The target was the putative mRNA interferase YoeB from Bacteroidota.

Target sequence: MDIIYYDEALADIEFWKKSGNKTIQKKIQQLIIAILKDPYEGIGKPEPLKHDLSSLWSRRINREHRIIYQILNDALHIHSLRGHYK

Starting nanobody, numbered sequentially along the chain: QVQLVESGGGLVQAGGSLRLSCAASGRTFDLYAMAWFRQAPGKEREFVAAVLDPDYTKYADSVKGRFTISRDNAKNTVFLQMNSLKPEDTAVYYCAAQWLFTGLSRRGKYDYWGQGTQVTVSS

In silico complex, binder last:
Amino acid sequence: MDIIYYDEALADIEFWKKSGNKTIQKKIQQLIIAILKDPYEGIGKPEPLKHDLSSLWSRRINREHRIIYQILNDALHIHSLRGHYK
Amino acid sequence: QVQLVESGGGLVQAGGSLRLSCAASGRTFDLYAMAWFRQAPGKEREFVAAVLDPDYTKYADSVKGRFTISRDNAKNTVFLQMNSLKPEDTAVYYCAAQWLFTGLSRRGKYDYWGQGTQVTVSS
């Protein structure tokens, strides 16, 4: 399964690289691996986002930050890696 | 912040095997996705294989079934086992590292590079 990072996610990756927060960096890596194994179950409390047609999901990085993602055309699309959706 | 040093290259006959190693210095090896790229004379550097986690690897189509990437985080080392070598596999092989798998085949996404090791496959 291929991974496609959207522009916001790429900017978030650069933010986390510069942050020096190795705990968050490692958590993000573990969450992405977990999503690739099973998009809908596992660590980070995977949840579908509300009643939209986007089929977006979230997993928790910590209390303040989440990964927003979806599976589309057999690829993992990552929308963002920082902050709360909504 | 991480230095990468490749070894294990050399001259081998077609159909033979080689095992490349990449030693990494630094404390945060386990944070990086590790990859191998190669560059033949007159060609652009191309993606060969990457490993994020022991259960998560990716290969270029041209090497699938013949090459195996692996890593030993305790030894800060990534390996490339190359079997059934062909003359078209002749290239300088580079070890590379990035945080997360971003731009899998894009050289510009890798933060750290080794010096390269030559692999020559004779017919």
């Amino acid at each position: 399964m291929d991974i496609i990072y959207y522009d916001e996610a790429l900017a978030d990756i650069e933010f986390w690289k510069k942050s020096g927060n190795k705990t968050i960096q490692k958590k993000i890596q573990q969450l992405i691996i977990a999503i690739l194994k099973d998009p809908y179950e596992g660590i980070g409390k995977p949840e579908p986002l509300k009643h939209d047609l986007s089929s977006l999901w979230s997993r928790r990085i910590n209390r303040e930050h989440r990964i927003i993602y979806q599976i589309l055309n057999d690829a993992l699309h990552i929308h963002s890696l920082r902050g709360h959706y909504k | 912040q991480v230095q990468l040093v490749e070894s294990g290259g050399g001259l081998v006959q077609a159909g033979g095997s080689l095992r490349l190693s990449c030693a990494a210095s630094g404390r945060t090896f386990d944070l990086y996705a590790m990859a191998w790229f190669r560059q033949a004379p007159g060609k652009e550097r191309e993606f060969v294989a990457a490993v994020l986690d022991p259960d998560y690897t990716k290969y270029a189509d041209s090497v699938k079934g013949r090459f195996t990437i692996s890593r030993d985080n305790a030894k800060n080392t990534v390996f490339l086992q190359m079997n059934s070598l062909k003359p078209e596999d002749t290239a300088v092989y580079y070890c590379a590292a990035q945080w997360l798998f971003t731009g899998l085949s894009r050289r510009g996404k890798y933060d750290y590079w080794g010096q390269g090791t030559q692999v020559t496959v004779s017919s």

All structures and binding effects described here were computed rather than measured.

The first design carried the binder mutations T28D+W99Y+F101L, and its predicted outcome was a gain of affinity. In CDR1, Asp28 added a salt bridge to the existing packing against target Lys22. In CDR3, Tyr99 still lay against target Ile13 and Lys17 but left Trp16, while Leu101 exchanged a backbone hydrogen bond to target Tyr5 for contact with Ile3. The pose shifted, and no single mutation could be credited. This design became the baseline.

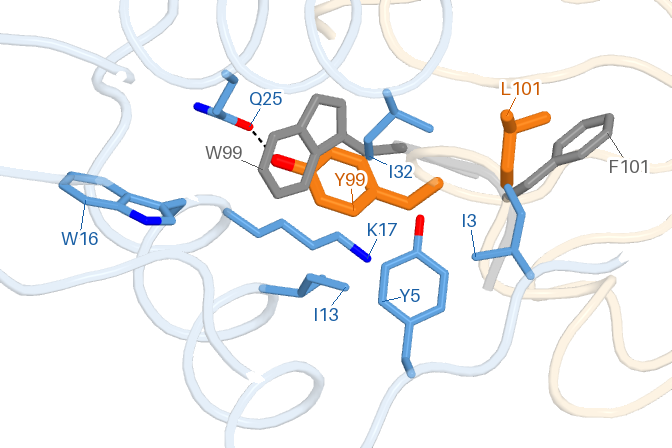
W99Y+F101L near target Ile3, Tyr5, Ile13 and Lys17, with old side chains gray, new ones orange and target residues blue. Here and below, any dashes link polar atoms that lie close in one sampled model; the text follows the consensus of the predictions, so the two can differ.

Predicted binding, given D30L+D53S+R107F, dropped. Leu30 in CDR1 could not keep the aspartate's salt bridges to target Lys22 and Lys26, a likely cost. Position 53 in CDR2 only grazed target Ile33 with either residue, and position 107 in CDR3 made no lasting contact. The baseline was kept.

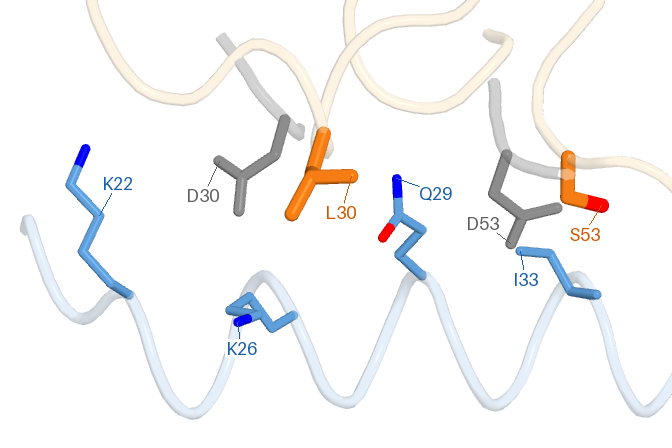
D30L+D53S beside target Lys22, Lys26, Gln29 and Ile33.

Variant D30V+Y99F+R107Y, modelled against the target, showed a large loss in affinity and was discarded. Val30 forfeited the same salt bridges, and Phe99, lacking a hydroxyl, touched target Gln25 without hydrogen bonding to it. Tyr107 stayed unengaged, while binder Asp55 lost its bridge to target Lys37. These polar losses probably added up.

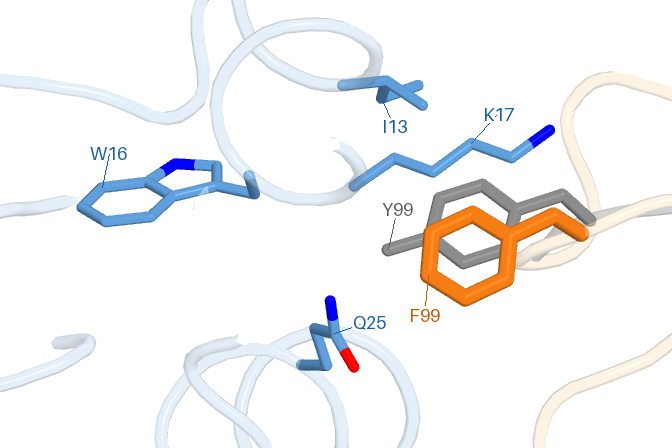
Y99F among target Ile13, Trp16, Lys17 and Gln25.

Grafting D55S+G108D onto the baseline improved its predicted grip on the target. In CDR2, Ser55 replaced a salt bridge to target Lys37 with a hydrogen bond; position 108 in CDR3 had no stable contact before or after. The pose shifted, bringing binder Leu31 against target Lys22 and binder Tyr56 against target Ile33. This reseating may have outweighed the lost charge pair. Both mutations entered the baseline.

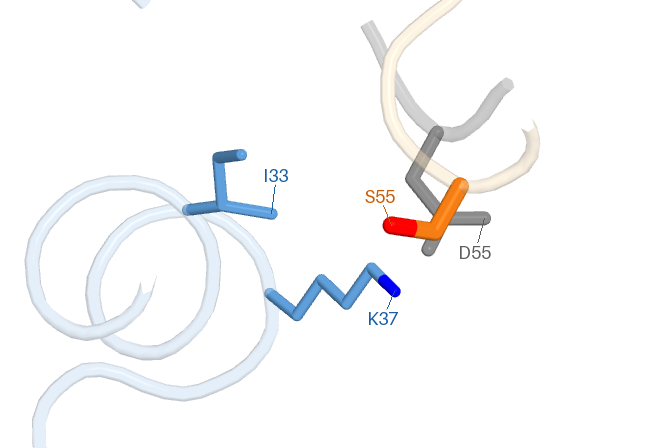
D55S beside target Ile33 and Lys37.

For L101Y+T102V, the predicted outcome was a large loss of affinity, so the baseline stood. Tyr101 met target Ile3 and Leu36 where leucine had met Gln29, and Val102 preserved the threonine's contacts with target Ile3 and Tyr5. Binder Leu31 slipped off target Lys22, but the contacts did not explain so large a loss.

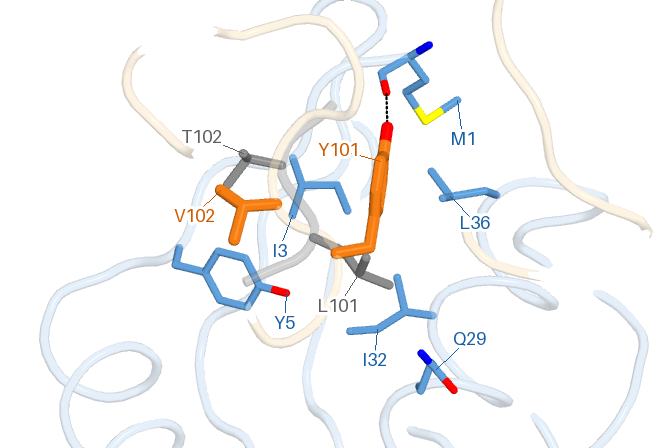
L101Y+T102V near target Ile3, Tyr5, Gln29 and Leu36.

Computed binding, given S55G+L101F, dropped sharply. Gly55 had no hydroxyl to offer target Lys37, and binder Leu52 lost contact with target Gln29. Phe101 reached the hydrophobic target residues Ile3, Ile32 and Leu36, yet this wider packing did not rescue the design. Neither mutation was retained.

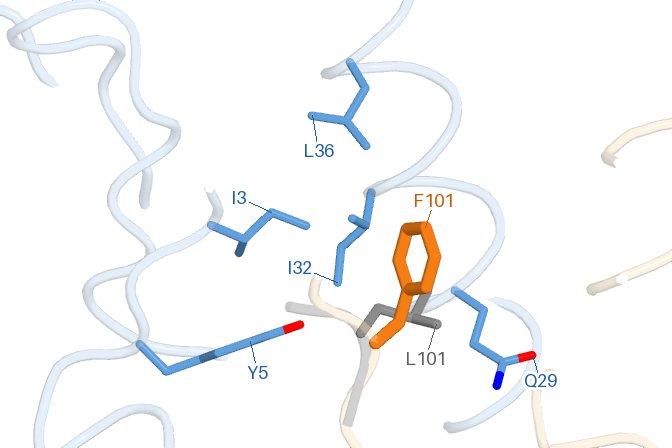
L101F among target Ile3, Gln29, Ile32 and Leu36.

Variant D53E+Y56H+L100E showed a large predicted loss in affinity and was set aside. Glu53 remained marginal at target Ile33, while His56 kept that neighbor but lost the tyrosine's contact with target Leu36. In CDR3, Glu100 gave up the leucine's packing against target Tyr5 and Ile13, a largely nonpolar surface that presumably suited a carboxylate poorly.

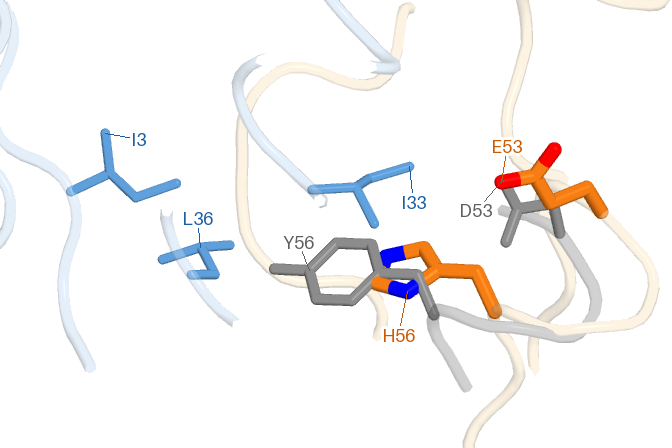
D53E+Y56H near target Ile3, Ile33 and Leu36.

Grafting D28T+S55D+L101F onto the baseline loosened its modelled grip. Thr28 lost the salt bridge to target Lys22, and Asp55 merely brushed target Lys37, neither keeping the serine's hydrogen bond nor recovering its earlier bridge. Phe101 again spanned target Ile3, Ile32 and Leu36. None of these reversions was kept.

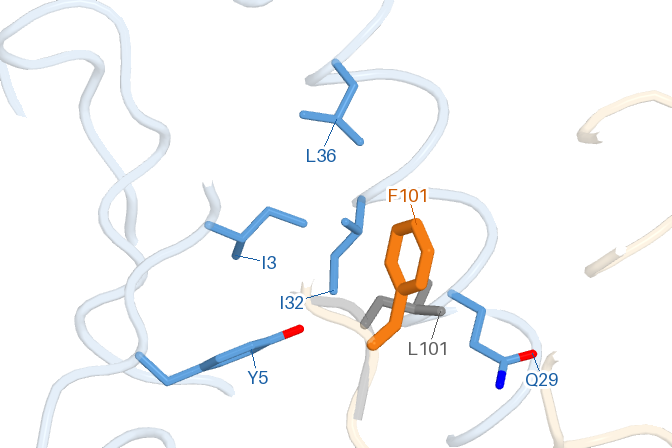
L101F beside target Ile3, Tyr5, Ile32 and Leu36.

For D30G+L101P, the computed outcome was a large loss of affinity, leaving the baseline unchanged. Gly30 removed a salt bridge to target Lys22. Pro101 retained a backbone hydrogen bond to target Tyr5 and touched Ile3 instead of Gln29. Glycine loosens a backbone and proline constrains it, so altered loop behavior may also have contributed.

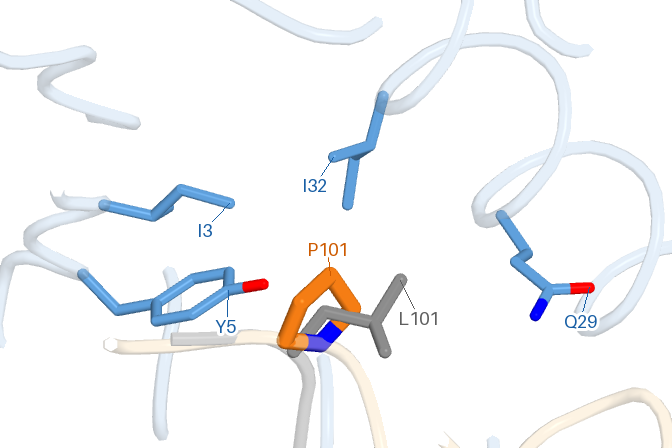
L101P near target Ile3, Tyr5, Gln29 and Ile32.

Predicted binding, given S55A+L100V+L101Q, fell steeply. Ala55 lost the hydrogen bond to target Lys37, the shorter Val100 no longer held target Tyr5 and Ile13, and the polar Gln101 kept only its backbone bond to target Tyr5. The size and hydrophobicity of the two leucines plausibly mattered. The baseline was retained.

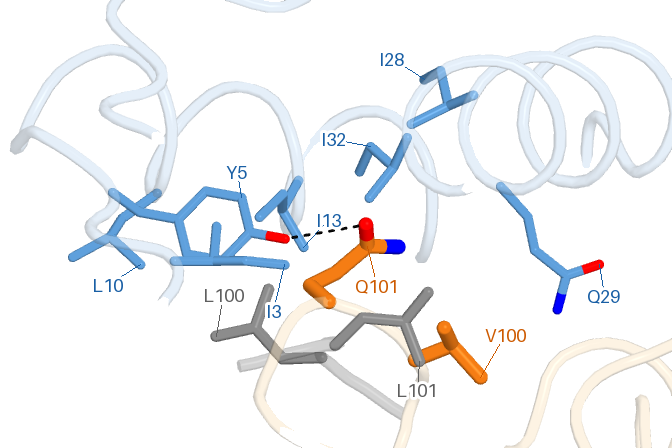
L100V+L101Q among target Tyr5, Ile13, Gln29 and Ile32.

Variant D28H+L31F+Y99W, modelled against the target, showed a large loss in affinity and was dropped. The replaced residues had supplied a salt bridge to target Lys22, packing along its helix and a hydrogen bond to target Gln25, respectively. The variant could not be placed reliably, so no new contacts were available to explain the result.

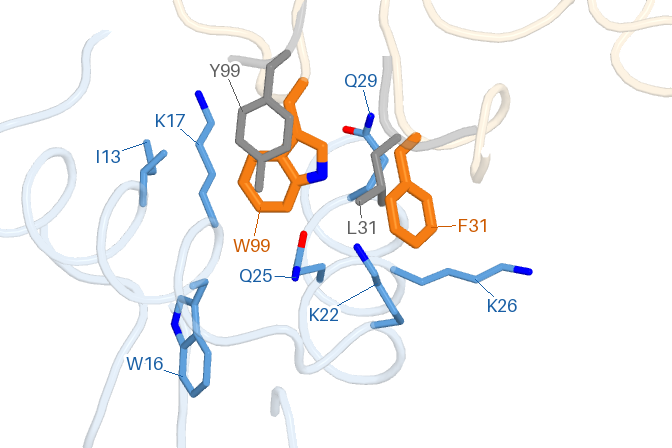
L31F+Y99W with target Ile13, Lys17, Lys22, Gln25 and Lys26.

Grafting S55D+L101F onto the baseline weakened its predicted hold, and the pair was not adopted. Asp55 again lacked the hydrogen bond to target Lys37, and Phe101 traded target Gln29 for Ile3, Ile32 and Leu36. Because binder Asp28 was intact this time, these two reversions together were enough to cause a setback.

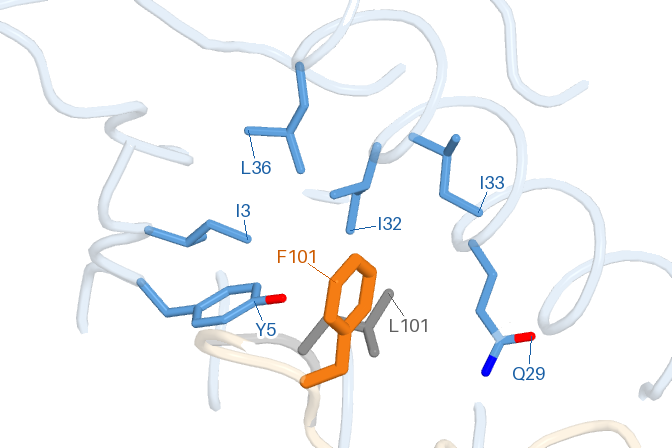
L101F near target Ile3, Gln29, Ile32, Ile33 and Leu36.

For L52V+T102K+R107P, the predicted outcome was a gain of affinity. Val52 in CDR2 preserved the leucine's packing against target Gln29 and Ile33. Lys102 gave up a backbone hydrogen bond with target Ile3 and packing against Tyr5, and position 107 remained unengaged. Elsewhere, binder Ser55 and Tyr56 gained contacts with target Lys37, and binder Leu101 reached target Ile32, suggesting an indirect benefit. All three mutations joined the baseline.

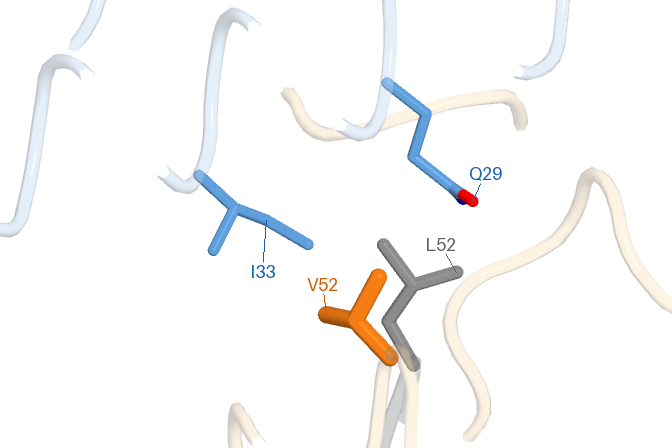
L52V beside target Gln29 and Ile33.

Modelled binding, given Y56I+K102Y, dropped sharply. Tyr56 had covered target Ile33, Leu36 and Lys37, whereas Ile56 reached only the first, and binder Ser55 lost both hydrogen bonds to target Lys37. Tyr102 gained packing against target Tyr5 and Leu10, apparently too little to compensate. The baseline stood.

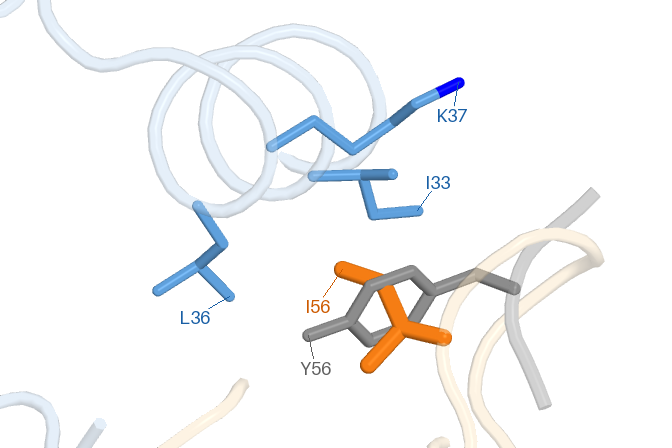
Y56I beside target Ile33, Leu36 and Lys37.

Variant V52L+S55D+L101F showed a large computed loss in affinity and was discarded. Leu52 touched the same residues as valine, but Asp55 lost both hydrogen bonds to target Lys37, and Phe101 lacked the leucine's contact with target Ile32. Undoing these recently gained interactions may account for the size of the loss.

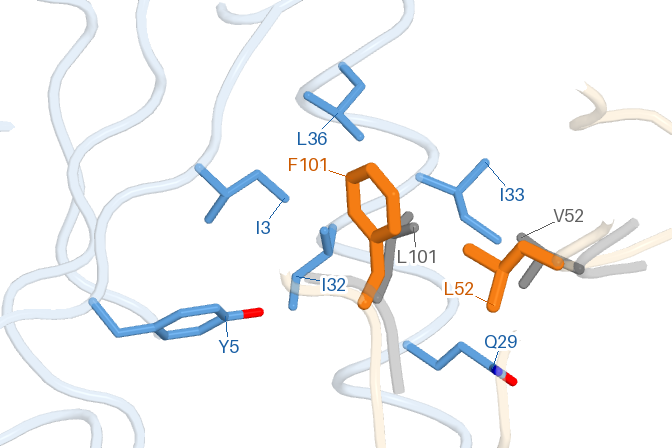
V52L+L101F among target Ile3, Gln29, Ile32, Ile33 and Leu36.

Grafting D30E+Y99N+K102W onto the baseline greatly loosened its predicted grip. Glu30 kept the charge but not the salt bridge to target Lys22, suggesting that side-chain length mattered. Asn99 lost contact with target Ile13 and the hydrogen bond to target Gln25. Trp102 lay against target Tyr5 and Leu10 and restored the backbone bond with Ile3, without offsetting the losses. These mutations were not kept.

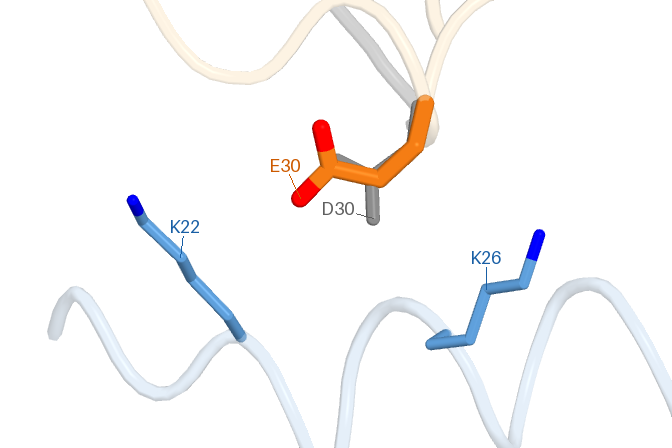
D30E beside target Lys22 and Lys26.

The best design overall carried T28D+L52V+D55S+W99Y+F101L+T102K+R107P+G108D and was predicted to bind far better than the starting nanobody, with a confidently modelled interface.

Final sequence: QVQLVESGGGLVQAGGSLRLSCAASGRDFDLYAMAWFRQAPGKEREFVAAVVDPSYTKYADSVKGRFTISRDNAKNTVFLQMNSLKPEDTAVYYCAAQYLLKGLSRPDKYDYWGQGTQVTVSS

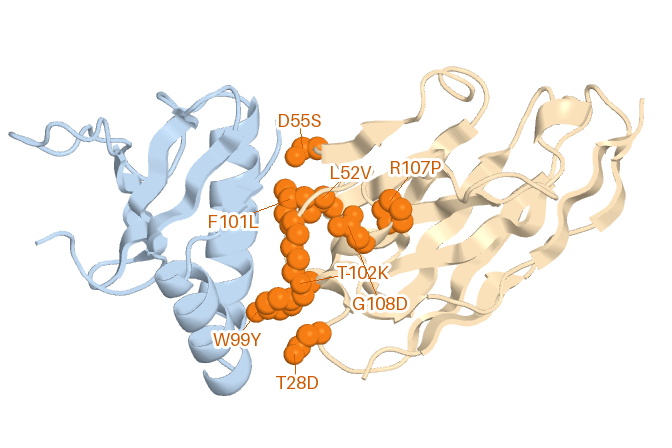
The final complex, with the target pale blue, the binder pale orange and side chains that differ from the start as orange spheres.

The predictions favored a binder that paired hydrophobic packing with polar partners for the target's lysines. In CDR1, this meant aspartates at 28 and 30 facing target Lys22, with Leu31 along the same helix. In CDR2, it meant an aliphatic residue at 52 against target Gln29 and Ile33, Ser55 hydrogen bonding to target Lys37, and Tyr56 covering target Ile33, Leu36 and Lys37. In CDR3, Tyr99 offered a ring to target Ile13 and Lys17 and a hydrogen bond to Gln25, while Leu101 fitted against target Ile3, Ile32 and Leu36 and bonded through its backbone to target Tyr5.

The predictions disfavored designs that replaced binder Asp30, Ser55 or Tyr99, shrank Tyr56, shortened or charged Leu100, or put an aromatic, polar or proline residue at 101. Extra aromatic packing at 102 did not make up for losses elsewhere. Because every design combined mutations, these preferences for individual positions remained inferences.